# A minibinder against a DUF1579 protein

The target was a DUF1579 domain-containing protein from Erythrobacteraceae, possibly one domain of a longer chain. Its site comprised a group of β-strands, the neighbouring loops and a short helical stretch, engaged by the strands and first helix of a 74-residue binder. All structures and outcomes here were predicted by a model, and none was tested experimentally.

Target sequence: MAPQALAQEPPVENARPDADLPPLTEMKIVRSSRTDVPDTITVETAEIPGEPTRVHDQEGAERLMRNEGVTLQWNGLEERGPIWVGVTQSGHWSLVGGQKGEADGYLDLEGFITEIGEDYFVFSGTIKMLGTPDEDRFCRDTKQWRFEVTQNRSYYRLREFEWCDGLTDYIDIYFPPSLR

Starting binder: RIIFLKAGDVPIVFSNNPKKKGSKEEKREFFKRQLSLILSVYFENKKDKESEEEKKKIKEEFLSLFDEYLKENR

Backbone model:
């Protein structure tokens, strides 16, 4: 069923009662390390942007709103993980997502999209790669990250490949091929 | 999927990946994290500040709307 009015974001939802809200995290992660498990884990969060997301390319905005999930190659490419994007009326964009591997390893992304341009976007947030590909791996960093589409592919790839240790990591965020 | 939710005067557009395998609980947890982030930006950048009571009510209303969405899209 083809959407008829993508430019007119359709209203669909109704009010409902709330359930208990668990805390986002009780762990503290001070910083990522190559393979060490820290004695104290402090959870860092990205700074709340004061300015709206800079949108220089509407096709890029549509790609992110209609994204088809995320992979880290160590967790497999057949079952993508979720990516949730939220946008306020003031134009601030957030992104949360990740991918669970077959073991206890996982990828996690949480933060804000600060810029969307032609074939790229800038993510200001935390990326975690825990227990993947090796169970003792513990990678976490909070900063600005650049994702780019290259070679006319239907996904953005993080342009930092060895930010944690000596391993090369491919973090890809997909969108419909029709939006290449 | 693109989801438009409005609680009070707060409209937010969300997207999710409907192809991801996952329980309703996992999807709800991701939504709660997303909601916390985007509402923090919304409230921080408003001229007139809501009370903590009002913020809690808005968050609860969004969660209720999302819970209803999950029931209807199963």
């Amino acid at each position: 069923m083809a959407p008829q009015a993508l430019a007119q974001e359709p209203p669909v939802e109704n009010a409902r009662p709330d359930a208990d809200l668990p805390p986002l995290t009780e762990m503290k992660i001070v910083r990522s390390s190559r393979t060490d498990v820290p004695d104290t884990i402090t959870v860092e969060t990205a700074e709340i942007p004061g300015e709206p997301t800079r949108v220089h390319d509407q096709e890029g905005a549509e790609r992110l709103m209609r994204n088809e999930g995320v992979t880290l190659q160590w967790n497999g490419l057949e079952e993508r993980g979720p990516i949730w994007v939220g946008v306020t009326q003031s134009g601030h964009w957030s992104l949360v997502g990740g991918q669970k591997g077959e073991a206890d390893g996982y990828l996690d992304l949480e933060g804000f999209i600060t810029e969307i341009g032609e074939d790229y976007f800038v993510f200001s947030g935390t990326i975690k790669m825990l227990g993947t590909p090796d169970e003792d791996r513990f990678c976490r960093d909070t900063k600005q990250w650049r994702f780019e589409v290259t070679q006319n592919r239907s996904y953005y790839r993080l342009r930092e490949f060895e930010w944690c240790d000596g391993l090369t990591d491919y973090i890809d965020i997909y969108f419909p091929p029709s939006l290449r | 999927r693109i989801i438009f939710l409005k609680a009070g005067d707060v409209p937010i557009v969300f997207s999710n990946n409907p192809k991801k395998k996952g329980s309703k609980e996992e999807k709800r947890e991701f939504f709660k994290r997303q909601l916390s982030l985007i509402l923090s930006v919304y409230f921080e950048n408003k001229k007139d500040k809501e009370s903590e009571e009002e913020k809690k009510k808005i968050k609860e209303e969004f969660l209720s709307l999302f819970d209803e969405y999950l029931k209807e899209n199963r």

Each mutant was compared with the parent sequence, meaning the best design up to that point.

## The binder's helices

E68S, in the binder's second helix, ranked higher and became the parent sequence. Neither side chain made a steady contact with the target. The pose shifted, and binder Q34 gained packing on target G86 and a hydrogen bond to the backbone of target S94, but the contacts did not explain how the substitution caused this.

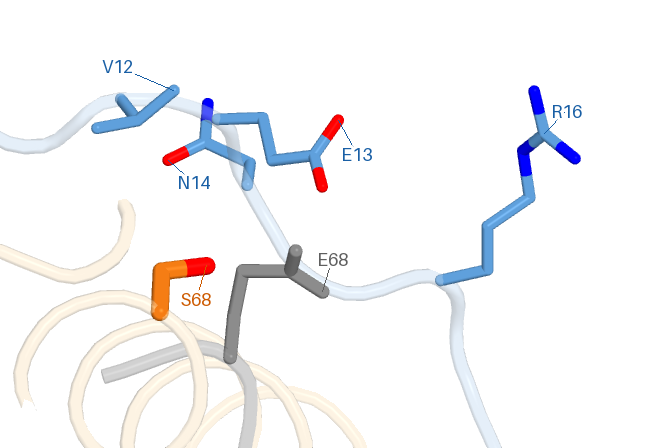
E68S near target V12, E13, N14 and R16, with the old side chain gray, the new one orange and target residues blue. Each close-up shows one of several predicted models, with close polar atoms joined by dashes; only those that persist from model to model count as bonds in the text.

With Q34L, in the first helix, the modelled interaction got much stronger, and the substitution was kept. The glutamine had hydrogen-bonded to target W84 and S94. Leucine gave up those bonds, still packed on target W84, V85, G86 and S94, and added V96. This largely nonpolar patch probably suited leucine because burying an amide carries a desolvation cost that hydrogen bonds may not repay.

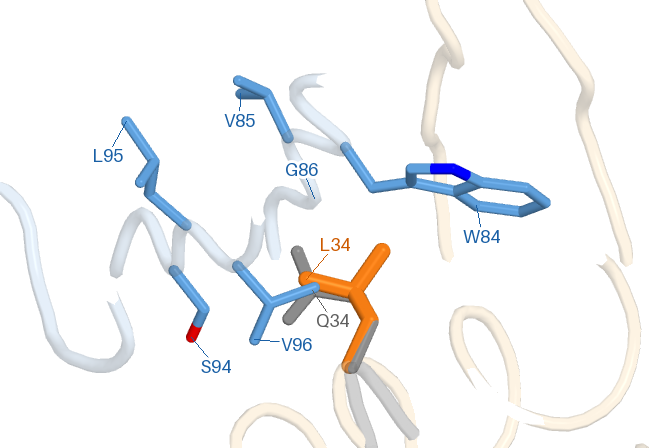
Q34L with target W84, V85, G86, S94, L95 and V96.

## The strands and the strand edge

I2K, in the binder's first strand, was predicted to weaken binding and was dropped. Isoleucine had packed on target M65, and lysine touched both M65 and L21. The pose moved, however, and binder N16 and F31 lost contact with target W84. A charged group may have been a poor partner for these nonpolar neighbours.

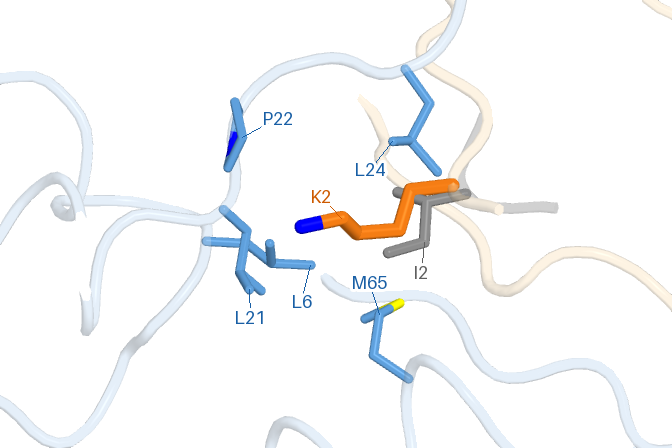
I2K with target L6, L21, P22, L24 and M65.

F4K+V13R, spanning both binder strands, was inferior by the score and was set aside. F4 had packed on target E9 and P10, whereas lysine only grazed target P3. Arginine kept the backbone hydrogen bond from position 13 to target V87 and packed on that residue, but lost valine's contact with target L6. Either loss of nonpolar packing could have mattered.

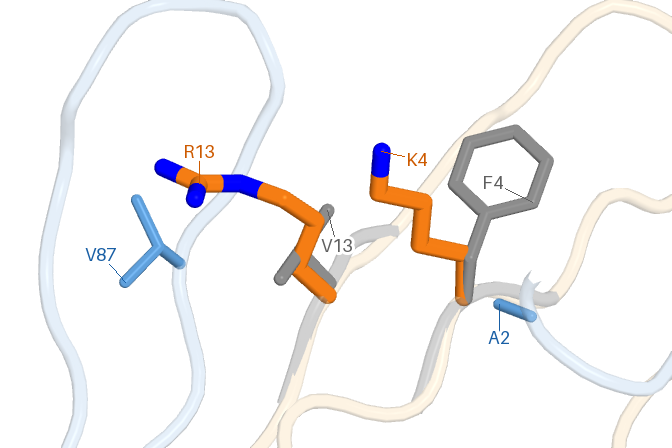
F4K+V13R with target A2 and V87.

F4K+I38V, pairing the same lysine with a first-helix substitution, ranked level with the parent sequence, which stayed. Lysine only brushed target E9 and P10, while valine packed on target G86 as isoleucine had. This pointed toward V13R as the previous mutant's problem, although neither substitution had been tested alone.

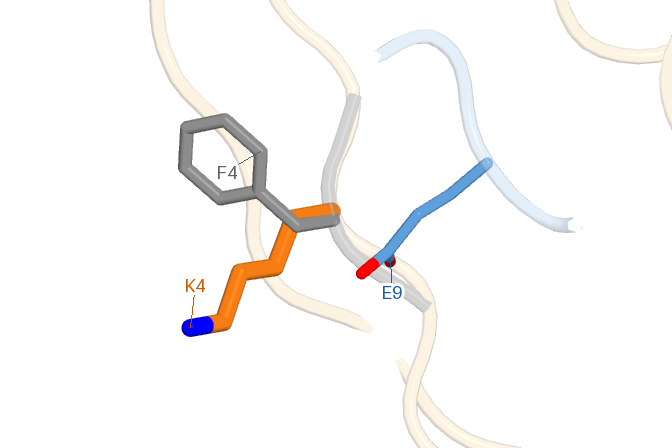
F4K with target E9.

## The connecting loop and neighbouring strands

K20L+K21I, in the loop before the binder's first helix, ranked lower and was discarded. Leucine retained lysine's packing on target G81 and P82 and added G69. K21 had no steady contact, and isoleucine there scarcely reached target E79. The contacts offered no clear explanation, though removing two lysines near an acidic residue may have been unfavorable.

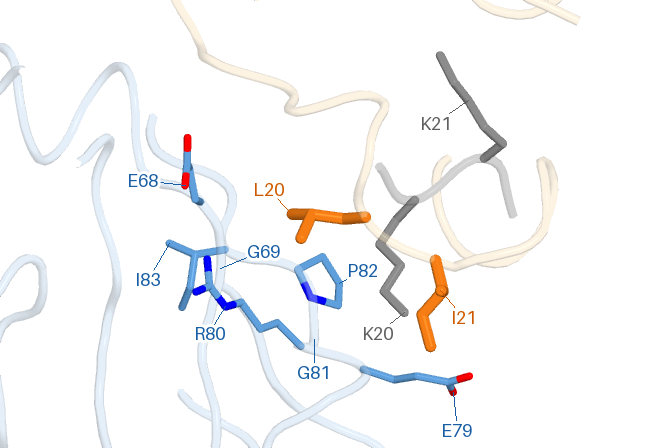
K20L+K21I with target E68, G69, E79, R80, G81, P82 and I83.

P11T+K20I, in the second strand and the same loop, was predicted to bind more tightly and became the parent sequence. P11 had only packed on target Q89. Threonine, which has the backbone NH that proline lacks, formed backbone hydrogen bonds with Q89, and binder D9 also bonded to it. I20 extended the packing on target G81 and P82 to R80. Longer strand pairing was a plausible cause, but the two substitutions could not be separated.

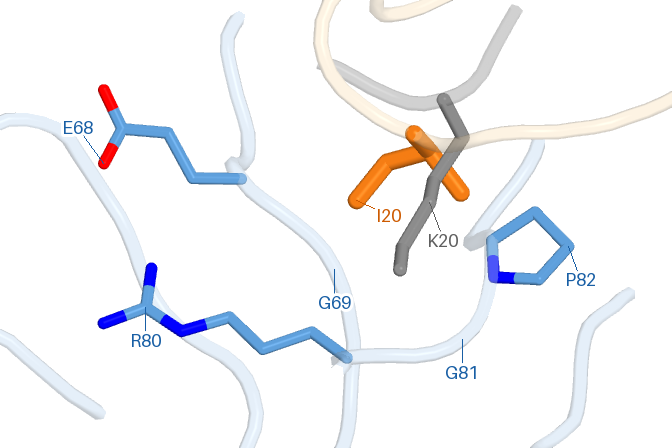
K20I with target E68, G69, R80, G81 and P82.

R1E, at the start of the first strand, left the ranking essentially unchanged and was not kept. Neither residue touched the target steadily, which may be why reversing the charge mattered little. Binder T11 lost its backbone-to-backbone bond with target Q89 without an evident penalty.

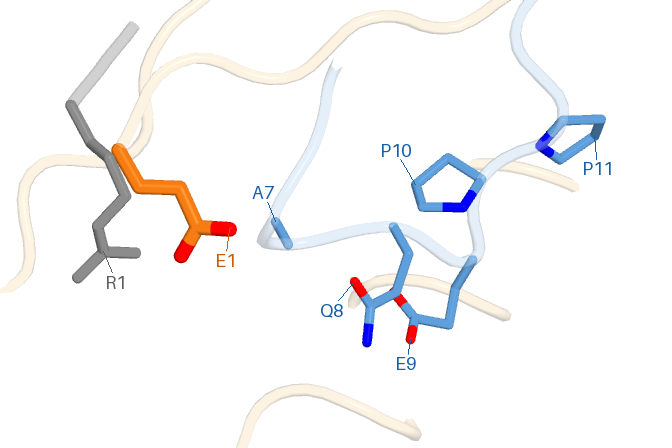
R1E near target A7, Q8, E9, P10 and P11.

G22Y, in the connecting loop, was likewise about equal by the score and was not adopted. Glycine had made no steady contact, while tyrosine packed on target P82 and W84 and hydrogen-bonded to W84. There was evidently room for a large side chain, but these added contacts brought no net gain.

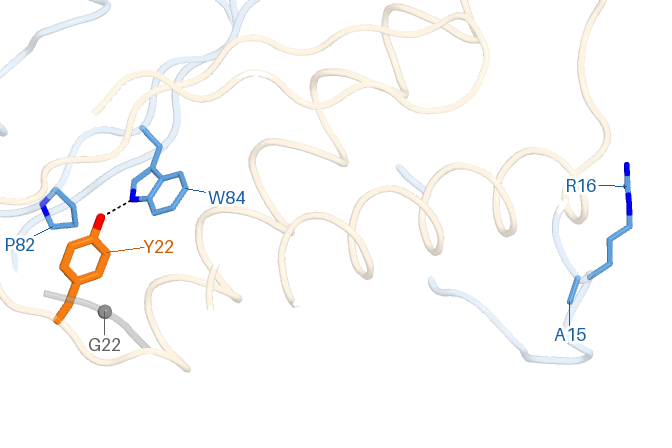
G22Y with target A15, R16, P82 and W84.

For V13M, in the second strand, predicted binding held steady, and valine was retained. Methionine preserved both the backbone hydrogen bond and the packing with target V87. A backbone bond can survive many side-chain changes, and the longer nonpolar group appeared to fit.

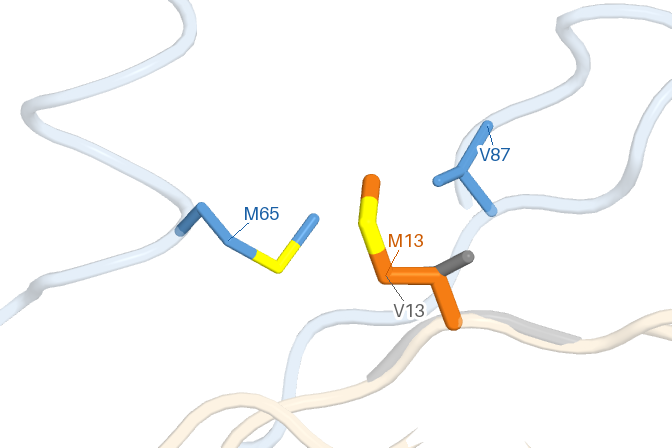
V13M with target M65 and V87.

## The first helix and the strands beside it

K6L+E26Y, in the first strand and first helix, ranked far lower and was dropped. Neither original residue had a steady contact. Leucine skimmed the target's N-terminal segment, and tyrosine packed on target P82. Meanwhile, binder D9 and T11 lost all their hydrogen bonds to target Q89. That loosening may have contributed, but could not be assigned to either substitution.

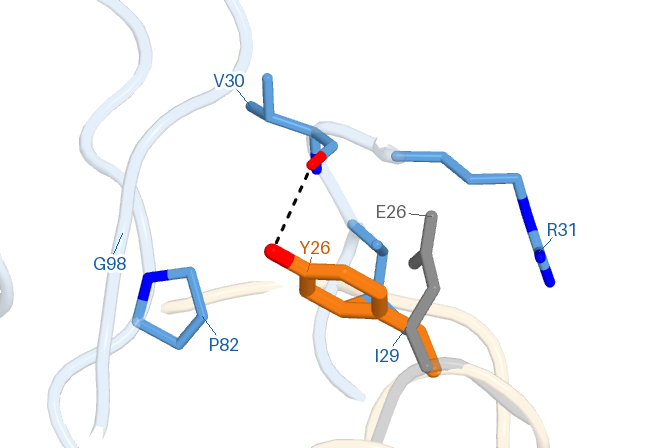
E26Y with target I29, V30, R31, P82 and G98.

F30P made the modelled interaction much weaker and was not kept. From the first helix, phenylalanine had covered target P82, W84 and G97, whereas proline reached only W84. Besides removing a broad aromatic surface, proline probably disturbed the helix, since it cannot donate a backbone hydrogen bond.

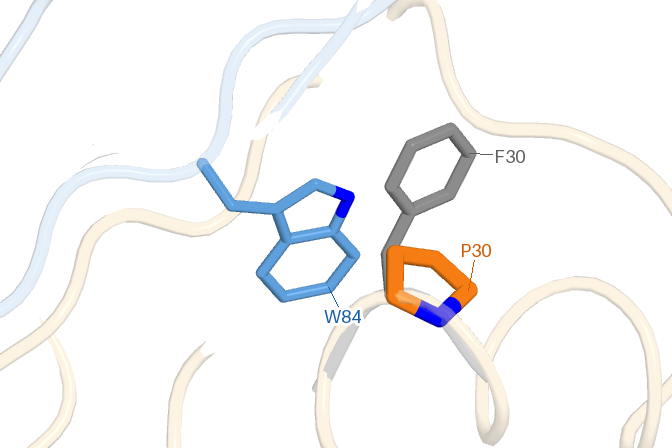
F30P with target W84.

L5E+L37Q, in the first strand and first helix, was predicted to bind far more weakly and was discarded. Position 5 had no steady target contact before or after. Glutamine kept leucine's contacts with target S94, E110, G111 and F112 and added a hydrogen bond to the G111 backbone. Burying an amide beside F112 may have been costly, or the glutamate may have unsettled the binder's own fold.

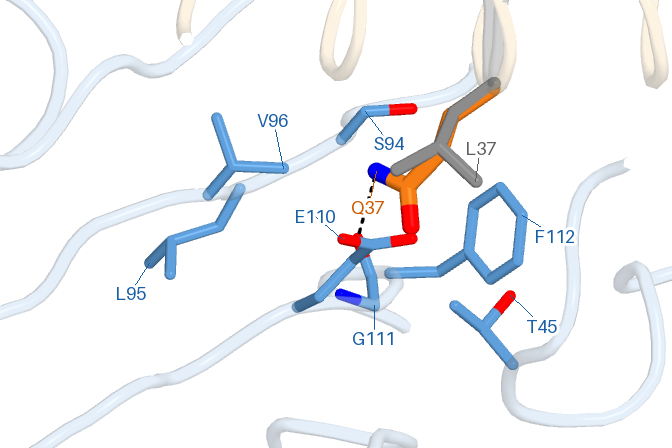
L37Q with target T45, S94, L95, V96, E110, G111 and F112.

I12L+K27F, in the second strand and first helix, was also far inferior by the score and was set aside. Position 12 touched the target only lightly with either residue. K27 had packed on target W84, which phenylalanine hardly reached. Binder I2 and S15 lost packing and a hydrogen bond, respectively, with target M65, and binder T11 lost a bond to target Q89. The pair seemed to disturb the strand contacts broadly.

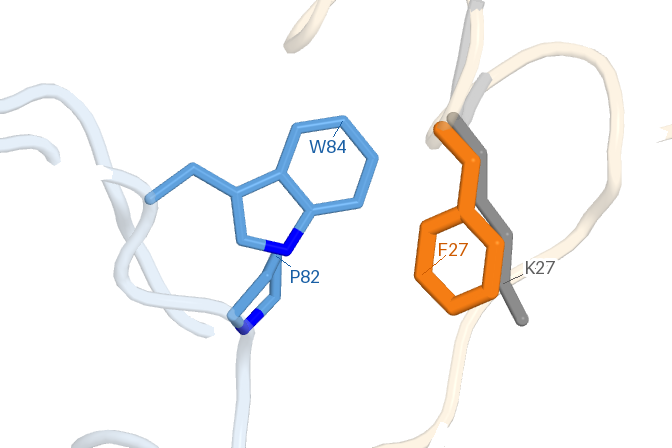
K27F with target P82 and W84.

## Around target W84 and G86

L5W+S15N, one substitution in each strand, ranked about the same, so the parent sequence stayed. Tryptophan reached target A15, where leucine had made no steady contact. Asparagine kept serine's backbone pairing with target V85 and its packing on M65. It also touched target W84 and traded a hydrogen bond to the M65 backbone for bonds to the I83 and V85 backbones, apparently an even exchange.

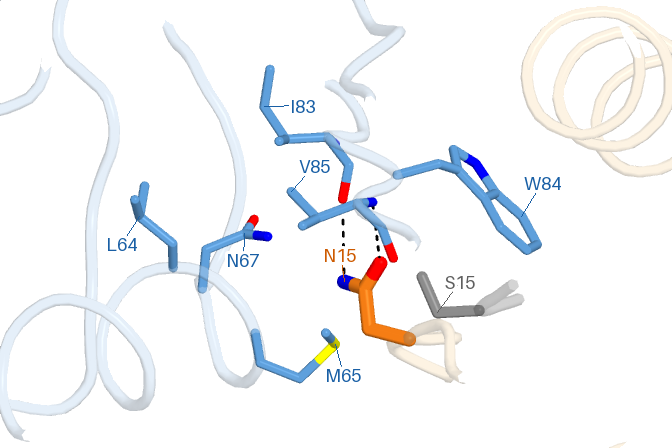
S15N with target L64, M65, N67, I83, W84 and V85.

N16Y+G22M, in the second strand and connecting loop, was predicted to strengthen binding and was carried forward. Tyrosine packed on target W84 as asparagine had, but offered an aromatic ring. Methionine packed on target P82 and W84, which glycine had not. Better burial of the tryptophan was a plausible reason. Since G22Y had reached the same residues without benefit, filling position 22 was not a sufficient explanation, and neither substitution could be credited alone.

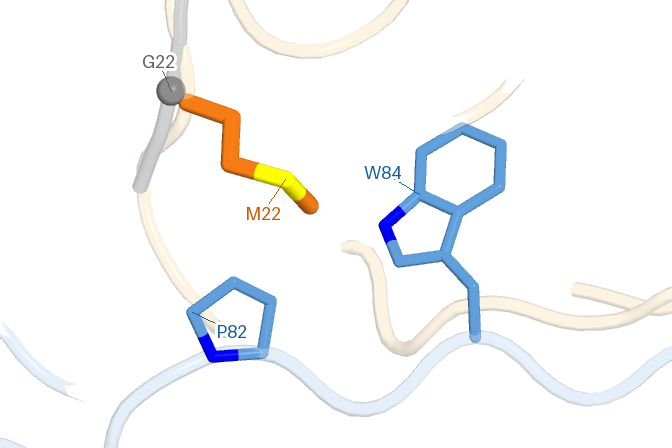
G22M with target P82 and W84.

I38L, in the first helix, made no appreciable difference to predicted binding and was not adopted. Leucine kept isoleucine's contacts with target G86 and T88 and added V87 and S94. Together with the earlier valine mutant, this suggested that several aliphatic shapes could fit here.

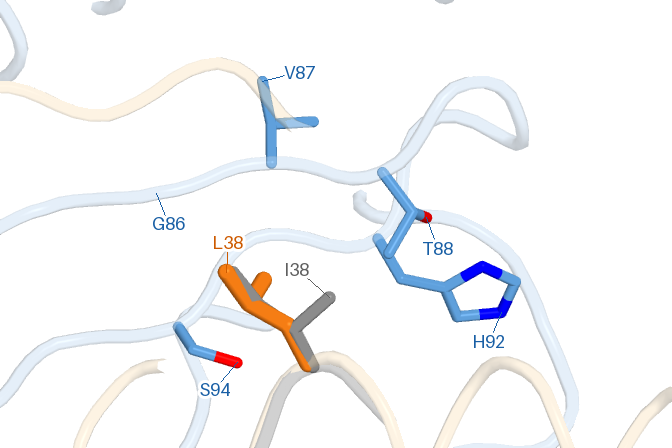
I38L with target G86, V87, T88, H92 and S94.

## What the target favors

The best design carried P11T, N16Y, K20I, G22M, Q34L and E68S. It ranked far above the start, and its interface was predicted with confidence.

Final binder: RIIFLKAGDVTIVFSYNPKIKMSKEEKREFFKRLLSLILSVYFENKKDKESEEEKKKIKEEFLSLFDSYLKENR

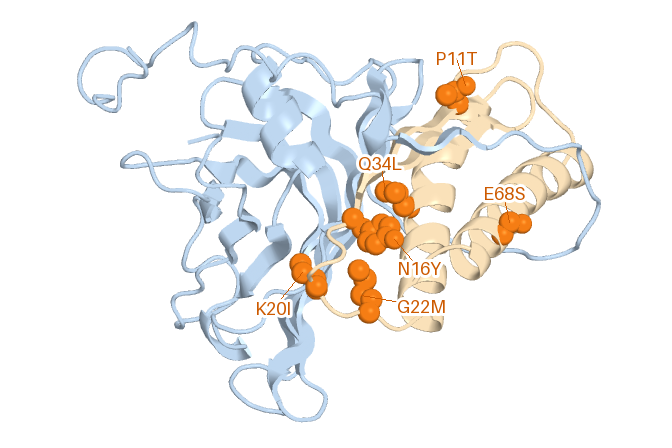
The final complex, with the target pale blue, the binder pale orange and side chains that differ from the start as orange spheres.

The predictions favored a nonpolar helix face laid across the target's strands. The clearest preferences were leucine over glutamine at binder position 34, against target W84 to G86 and S94 to V96, and phenylalanine over proline at 30, against target P82 and W84. Binder L37 and V41 covered target F112, and position 38 accepted several aliphatic residues. At the rim, binder R33 formed salt bridges with target D108 and E110, and binder E26 with target K100, though their value was not isolated.

The favored design also paired binder positions 11, 13 and 15 through their backbones with target Q89, V87 and V85. It placed isoleucine at 2 against target M65, and aromatic or nonpolar side chains at 16, 20 and 22 around target P82 and W84.

The predictions argued against proline at binder position 30 and lysine at 2 and, less certainly because they came in pairs, arginine at 13 and glutamine at 37. Extra contacts or hydrogen bonds alone were no reliable guide to a higher rank.